A glutamate on an exposed strand was the most distinctive residue of this site on a bacterial DUF5679 domain-containing protein, offering a binder both its backbone and its charge. Beside the strand lay a helix bearing methionine, lysine and isoleucine. The binder was a nanobody, numbered here sequentially along its chain. All structures and changes in binding were computed, not measured.

Target sequence: MTKFDKKAMQKFNQIPDDMKAKILSNVYCSNCKDTVKIVEFTATTDRDDLLLSGKCAKCSKKIARLIEERLKV

Starting nanobody: QVQLQESGGGLVQAGGSLRLSCAASGFTISDYSMGWYRQAPGKEREFVAAISSRGRINYADSVKGRFTISRDNAKNTVYLQMNSLKPEDTAVYYCAAWRLDPDRLFLYWGQGTQVTVSS

Computed backbone of the complex, before any changes:
Amino acid sequence: MTKFDKKAMQKFNQIPDDMKAKILSNVYCSNCKDTVKIVEFTATTDRDDLLLSGKCAKCSKKIARLIEERLKV
Amino acid sequence: QVQLQESGGGLVQAGGSLRLSCAASGFTISDYSMGWYRQAPGKEREFVAAISSRGRINYADSVKGRFTISRDNAKNTVYLQMNSLKPEDTAVYYCAAWRLDPDRLFLYWGQGTQVTVSS
């Protein structure tokens, strides 16, 4: 696991557990045309955003969810 | 520029009350879920209370019956009324705003306000 992969996953894990559950269970799958659970996911970072990339729990197609997390400026 | 600013924290005796306010600027809270989280020293930030854009309310078990969350969309503000405070409620309290869109989550945090409950 690269240094950047570790940092992105650490940032995701700092999100409170109840919020993480919402994030993981409300990912849009274009194949199922519905919101689904993401499984087998990894986190990456693009600037200050987090991108979760993984698979739809129902159909196993690749899906992703962007997290725009901001602290007070 | 998106900002959440908490106020109303302070020192209070056990059994006392405090009212926290969180004023939002740079966005309109009407379409957002709003909530309060808290973090005691050496612990992870934990959920306290939330109120959805449609008014659905949830509380952590540890605060049910003692804390009340409310929102005033016209003032772009969310409140936490904290009654029957205990030393275990001592923490920095953070306001949060979030919206789950199909392709992304928006999640905003305030700087926090200290609440200290002495016995």

In the starting model, binder residues L105 and L107 of CDR3, followed by framework W109, paired backbone to backbone with the target from L66 to K72. Framework Y37 and F47 rested against the target's D18 in the helix.

The R104F variant was predicted to bind far less strongly than the starting design. R104, in CDR3, had formed a salt bridge with target E68, packed against L66 and made a backbone hydrogen bond to R65. Phenylalanine kept bulk but removed the charge, and no reliable binding pose emerged, suggesting that the salt bridge mattered.

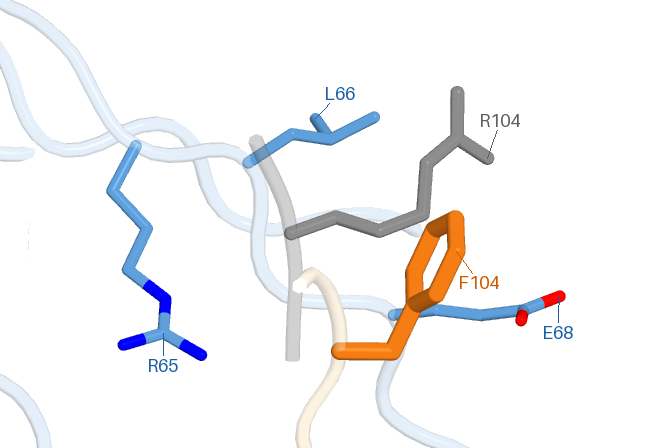
R104F is shown beside target R65, L66 and E68, with the old side chain gray, the new one orange and the target's residues blue. Throughout, dashed lines are the polar contacts of just the one model drawn; some don't hold up in repeat predictions, and the text doesn't count them.

When R104Y was made instead, predicted binding again fell steeply, and the complex was uncertain. Tyrosine added a hydroxyl capable of hydrogen bonding, but this was apparently no substitute for a positive charge beside target E68.

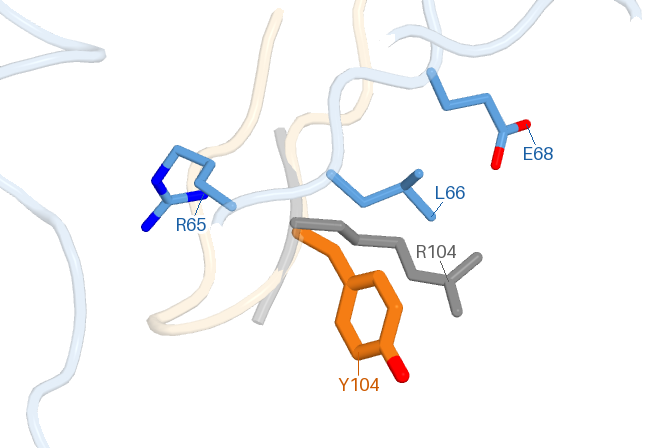
R104Y is laid onto the earlier design's pose, near target R65, L66 and E68.

Introducing L107K gave looser binding in the model. The leucine had lain against target M19 and E69 while its backbone paired with E68 and R70. The variant could not be placed with confidence. Lysine might have complemented the glutamate, but probably made a poor neighbour for the nonpolar methionine.

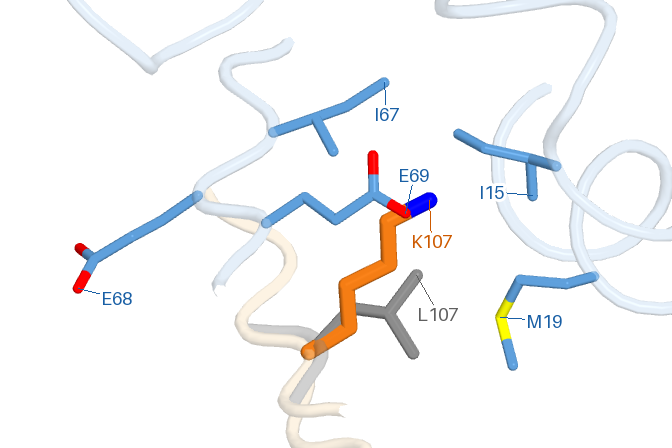
L107K is overlaid on the earlier pose, among target I15, M19, I67, E68 and E69.

The D103I variant was expected to bind about as strongly as the starting design. The CDR3 aspartate had only grazed target R65 and L66. Isoleucine gained a backbone hydrogen bond with L66, and the binder's P102 gained packing and backbone pairing with target Y28. The contacts did not explain why these additions brought no benefit, and the mutation was not kept.

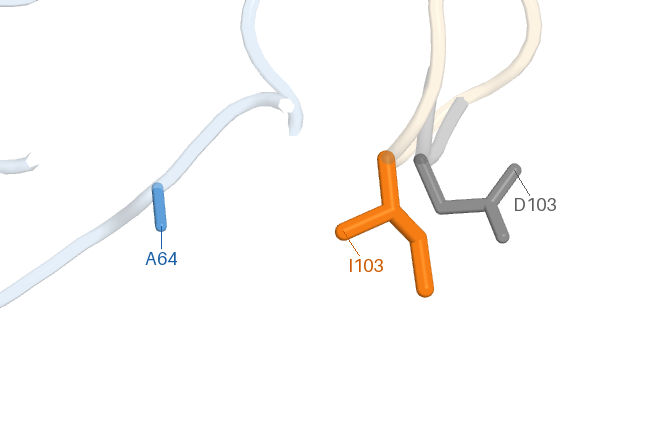
D103I is shown next to target A64.

With W98N/D101Q/P102W in CDR3, predicted binding stayed put. N98 retained the tryptophan's contact with target M19 and added a hydrogen bond to K22, while W102 packed against target Y28, which proline had scarcely reached. However, binder positions 101 and 104 lost their backbone hydrogen bonds to target R65. Gains and losses may have cancelled, and the starting design remained the best so far.

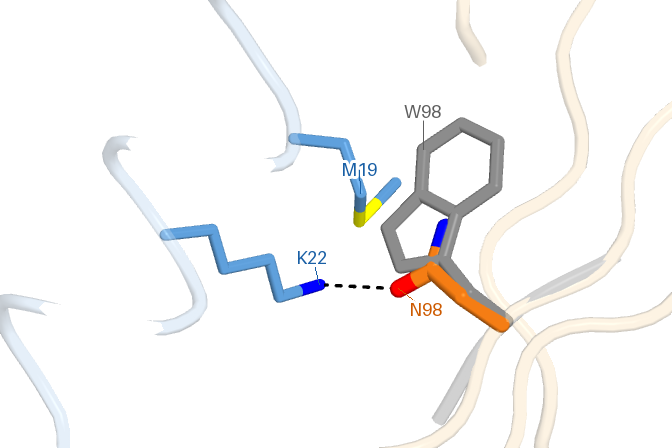
W98N is shown with target M19 and K22.

Introducing Y108Q loosened the computed binding. This CDR3 tyrosine had rested on target R70, and with glutamine the model found no dependable arrangement. An arginine has a hydrocarbon stem beneath its charged tip, which a smaller, polar amide probably covered less well.

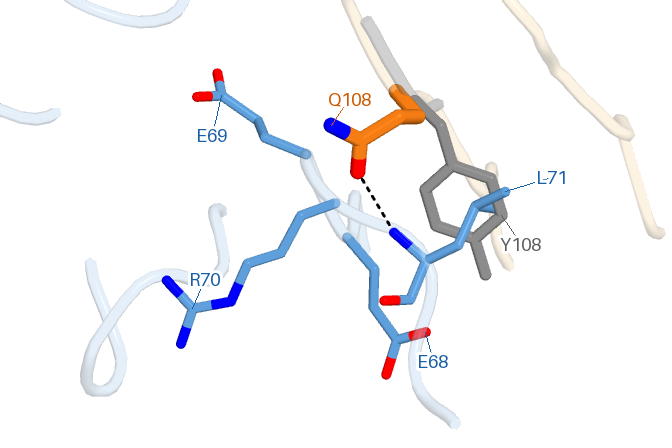
Y108Q is shown along target E68, E69, R70 and L71.

The W98D/D101S/L105G variant was predicted to bind much more weakly than the starting design. The original residues had contacted target M19, R65 and I23, respectively, and their replacements could not be located reliably. Removing nonpolar side chains from the helix face and putting flexible glycine into a paired strand were both plausible costs, though no single mutation could be blamed.

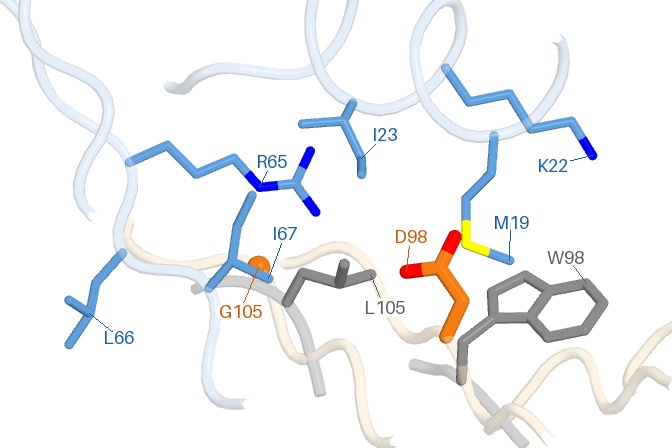
L105G and W98D are shown with target residues including M19, K22, I23 and I67.

When L105Y was made, predicted binding went up. Tyrosine preserved the backbone pairing with target L66 and E68 and the packing against I23, and it also reached I67. Elsewhere, binder Y37 and W109 gained contact with target M19 and binder L107 with target I15, while F47 left the target's D18. The ring probably filled the nonpolar space between helix and strand more fully. This became the best design so far.

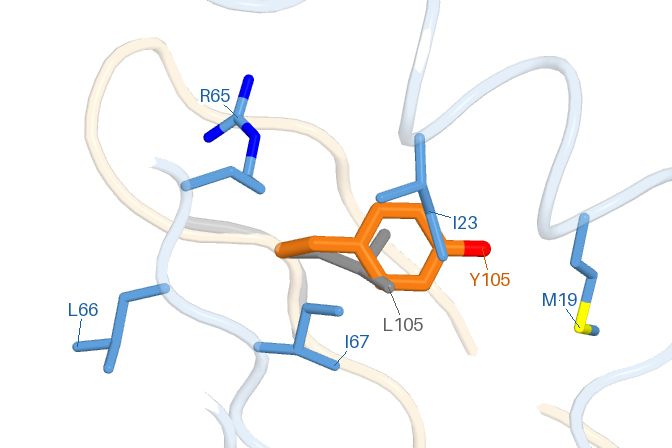
L105Y is shown among target M19, I23, R65, L66 and I67.

Introducing R104Q into that design gave far looser modelled binding, with no trustworthy pose. Glutamine was flexible and polar, but shorter than arginine and unable to form its salt bridge with target E68. Together with the aromatic replacements, it pointed to a need for charge and reach here.

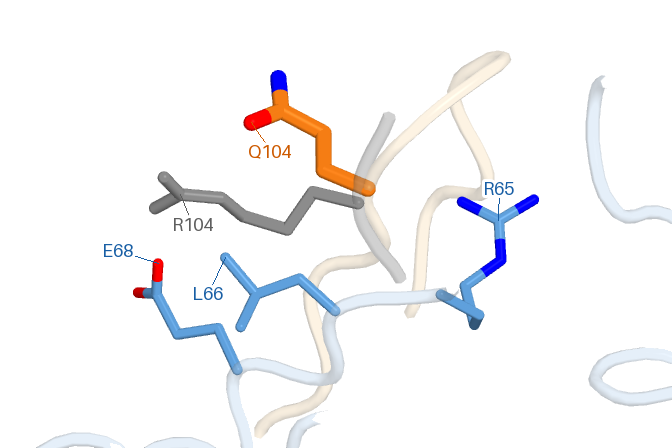
R104Q is superimposed on the earlier pose, beside target R65, L66 and E68.

The L100I/L107F/Y108I variant was expected to bind far less strongly than the best design so far. These CDR3 positions had packed against target N26, the I15, M19 and E69 cluster, and R70, respectively. The new contacts were unresolved. All the replacements were hydrophobic, so shape was a likelier problem than polarity, although their effects could not be separated.

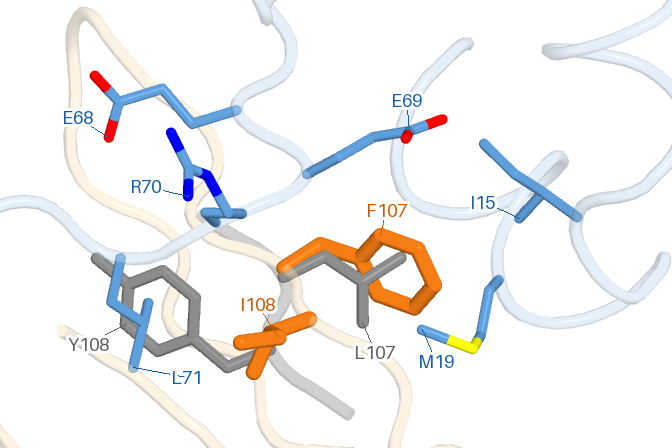
L107F and Y108I are shown with target residues including I15, M19, E69 and R70.

When W98I was made alone, computed binding dropped sharply. Tryptophan had lain against target M19, and the variant had no convincing docked position. Isoleucine, shorter and branched close to the backbone, may have fitted poorly at the base of this version of CDR3.

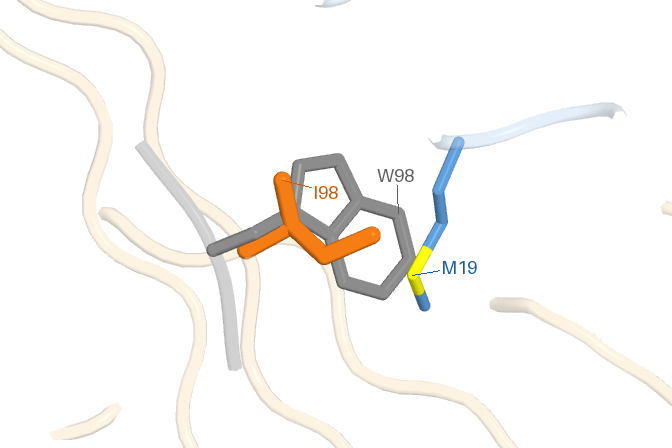
W98I is shown beside target M19.

Introducing Y108L gave tighter predicted binding. Leucine kept the packing against target R70, although the hydrogen bond that tyrosine now made to target E68 disappeared, as did the contact between binder L107 and target I15. Set beside Y108Q, this suggested that nonpolar contact with the arginine counted for more than hydrogen bonding. Y108L was carried forward with L105Y.

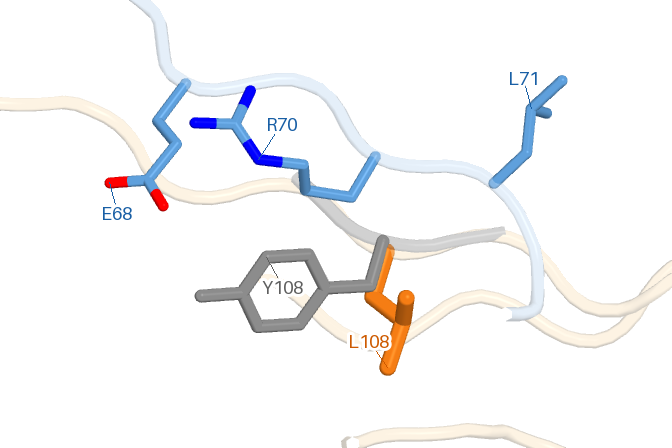
Y108L is shown with target E68, R70 and L71.

The L100F variant was predicted to bind much less strongly than this new best design. Leucine had touched target N26, and with phenylalanine the binding mode became uncertain. The larger ring may have lacked room near the target helix, where the binder's Y105 already lay against I23.

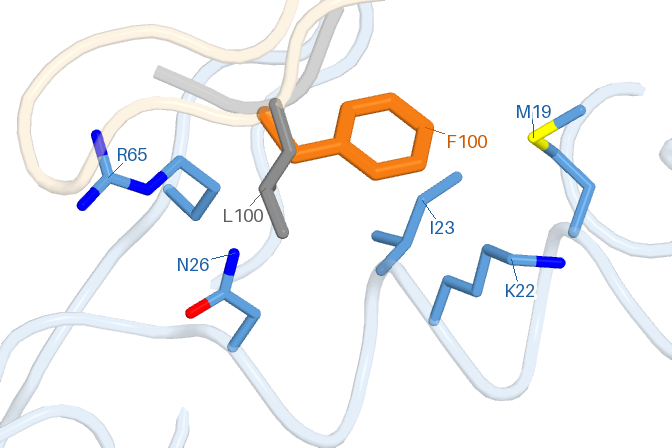
L100F is shown near target M19, K22, I23, N26 and R65.

With L107E, modelled binding fell a long way, and no credible complex was found. The mutation put a negative charge where leucine had met target M19 and the likewise negative E69. Since both lysine and glutamate fared poorly, the position appeared to need a nonpolar side chain.

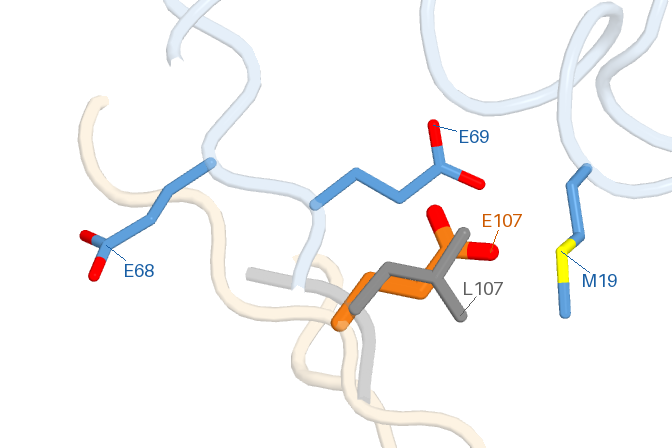
L107E is laid onto the earlier pose, with target M19, E68 and E69.

Introducing Y105R gave much looser computed binding and left the pose in doubt. Tyrosine had packed against target I23 and I67, whose hydrocarbon side chains presumably offered nothing to compensate for burying a charge.

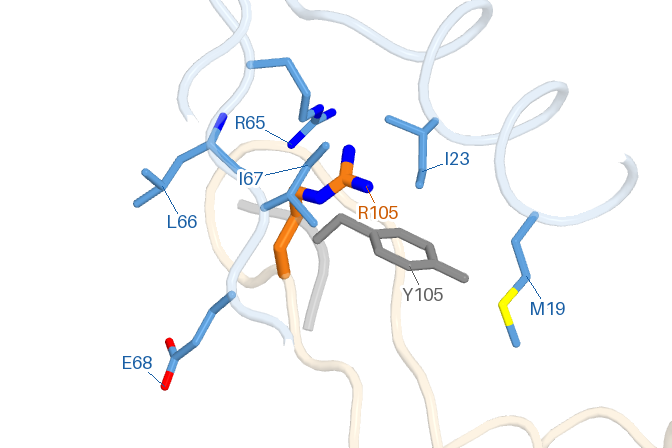
Y105R is overlaid on the earlier pose, near target residues including I23, R65 and I67.

The L100F/D101T/Y105A variant was predicted to bind more strongly than the best design so far. F100 packed against target M19, K22 and I23 and made a backbone hydrogen bond to N26. A105 kept the strand pairing and still touched target I23 and I67, while T101 preserved the backbone bond to target R65. Binder R104 lost its own bond to R65, but P102 gained backbone pairing with target Y28 and contact with T35.

Because L100F alone had been so damaging, its effect evidently depended on its neighbours. Shrinking binder residue 105 probably made room for the phenylalanine, although a contribution from D101T could not be excluded. All three mutations were kept.

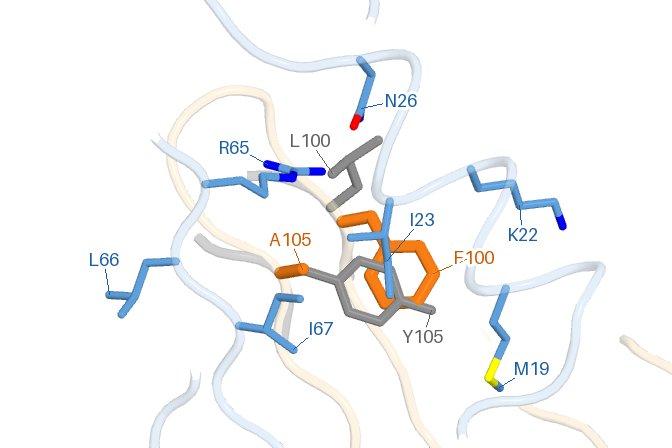
Y105A and L100F are shown among target residues including M19, K22, I23, N26 and I67.

When W98L was added, predicted binding rose. Leucine packed against target K22, whereas tryptophan had met M19. Binder F47 regained contact with target D18, and F106 reached target R70. Meanwhile, F100 left target M19 and exchanged its hydrogen bond to N26 for packing, and P102 lost its pairing with target Y28. The contrast with W98I might have reflected either leucine's different branching or the remodelled loop around it. W98L was carried forward.

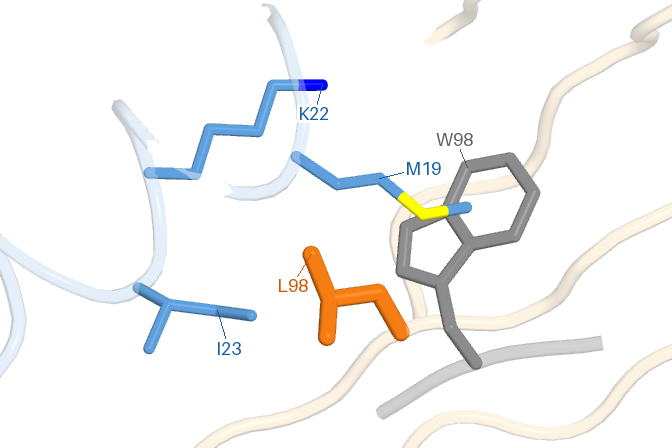
W98L is shown with target M19, K22 and I23.

Introducing A50Y/A105D/F106H gave far looser binding in the prediction. In CDR2, Y50 packed against target K22, which alanine had hardly met. D105 kept the strand pairing and gained a salt bridge with target R65, while H106 replaced packing on target E68 and R70 with a hydrogen bond to E68. Binder R104 gained a salt bridge with target D49 and L107 touched target I15, but P102 and W109 lost their packing on target Y28 and L71, respectively. The new polar contacts may not have repaid the lost packing and the cost of a carboxylate beside target I67. The mutations were not tested separately, and none was kept.

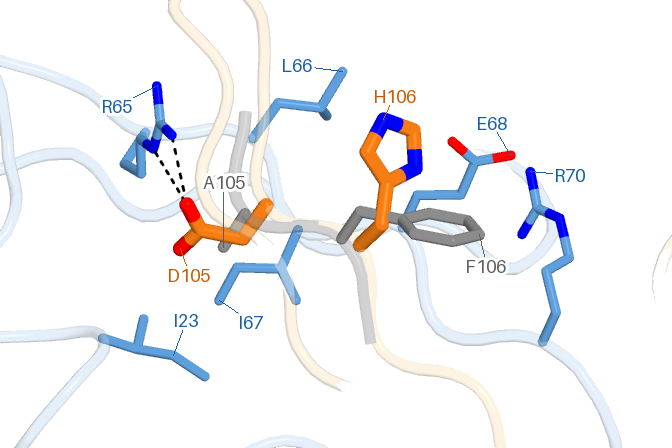
A105D and F106H are shown with target residues including I23, R65, I67, E68 and R70.

The best design overall carried W98L/L100F/D101T/L105A/Y108L. It was predicted to bind far better than the starting nanobody, and its interface was modelled with confidence.

Final nanobody: QVQLQESGGGLVQAGGSLRLSCAASGFTISDYSMGWYRQAPGKEREFVAAISSRGRINYADSVKGRFTISRDNAKNTVYLQMNSLKPEDTAVYYCAALRFTPDRAFLLWGQGTQVTVSS

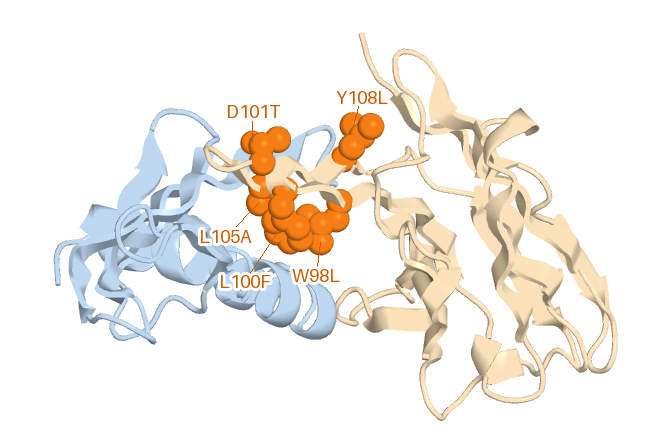
The whole final complex is shown with the target pale blue, the binder pale orange and the side chains that differ from the start as orange spheres.

The predictions favored a binder that paired with the target strand through the backbones of residues 105, 107 and 109, with arginine at 104 to meet target E68. Along that strand they favored nonpolar side chains: leucine at 107 against target M19 and E69, and leucine at 108 against R70. Binder F106, Y37 and W109 supplied aromatic packing, though none was varied alone. Facing the target's K22 and I23, the preferred combination was leucine at 98, phenylalanine at 100 and alanine at 105, accompanied by threonine at 101. The models argued against a neutral residue at 104, a charge at 105 or 107, glutamine at 108 and, in the one setting tried, isoleucine at 98. An aromatic ring was favored at either 100 or 105, but not at both together.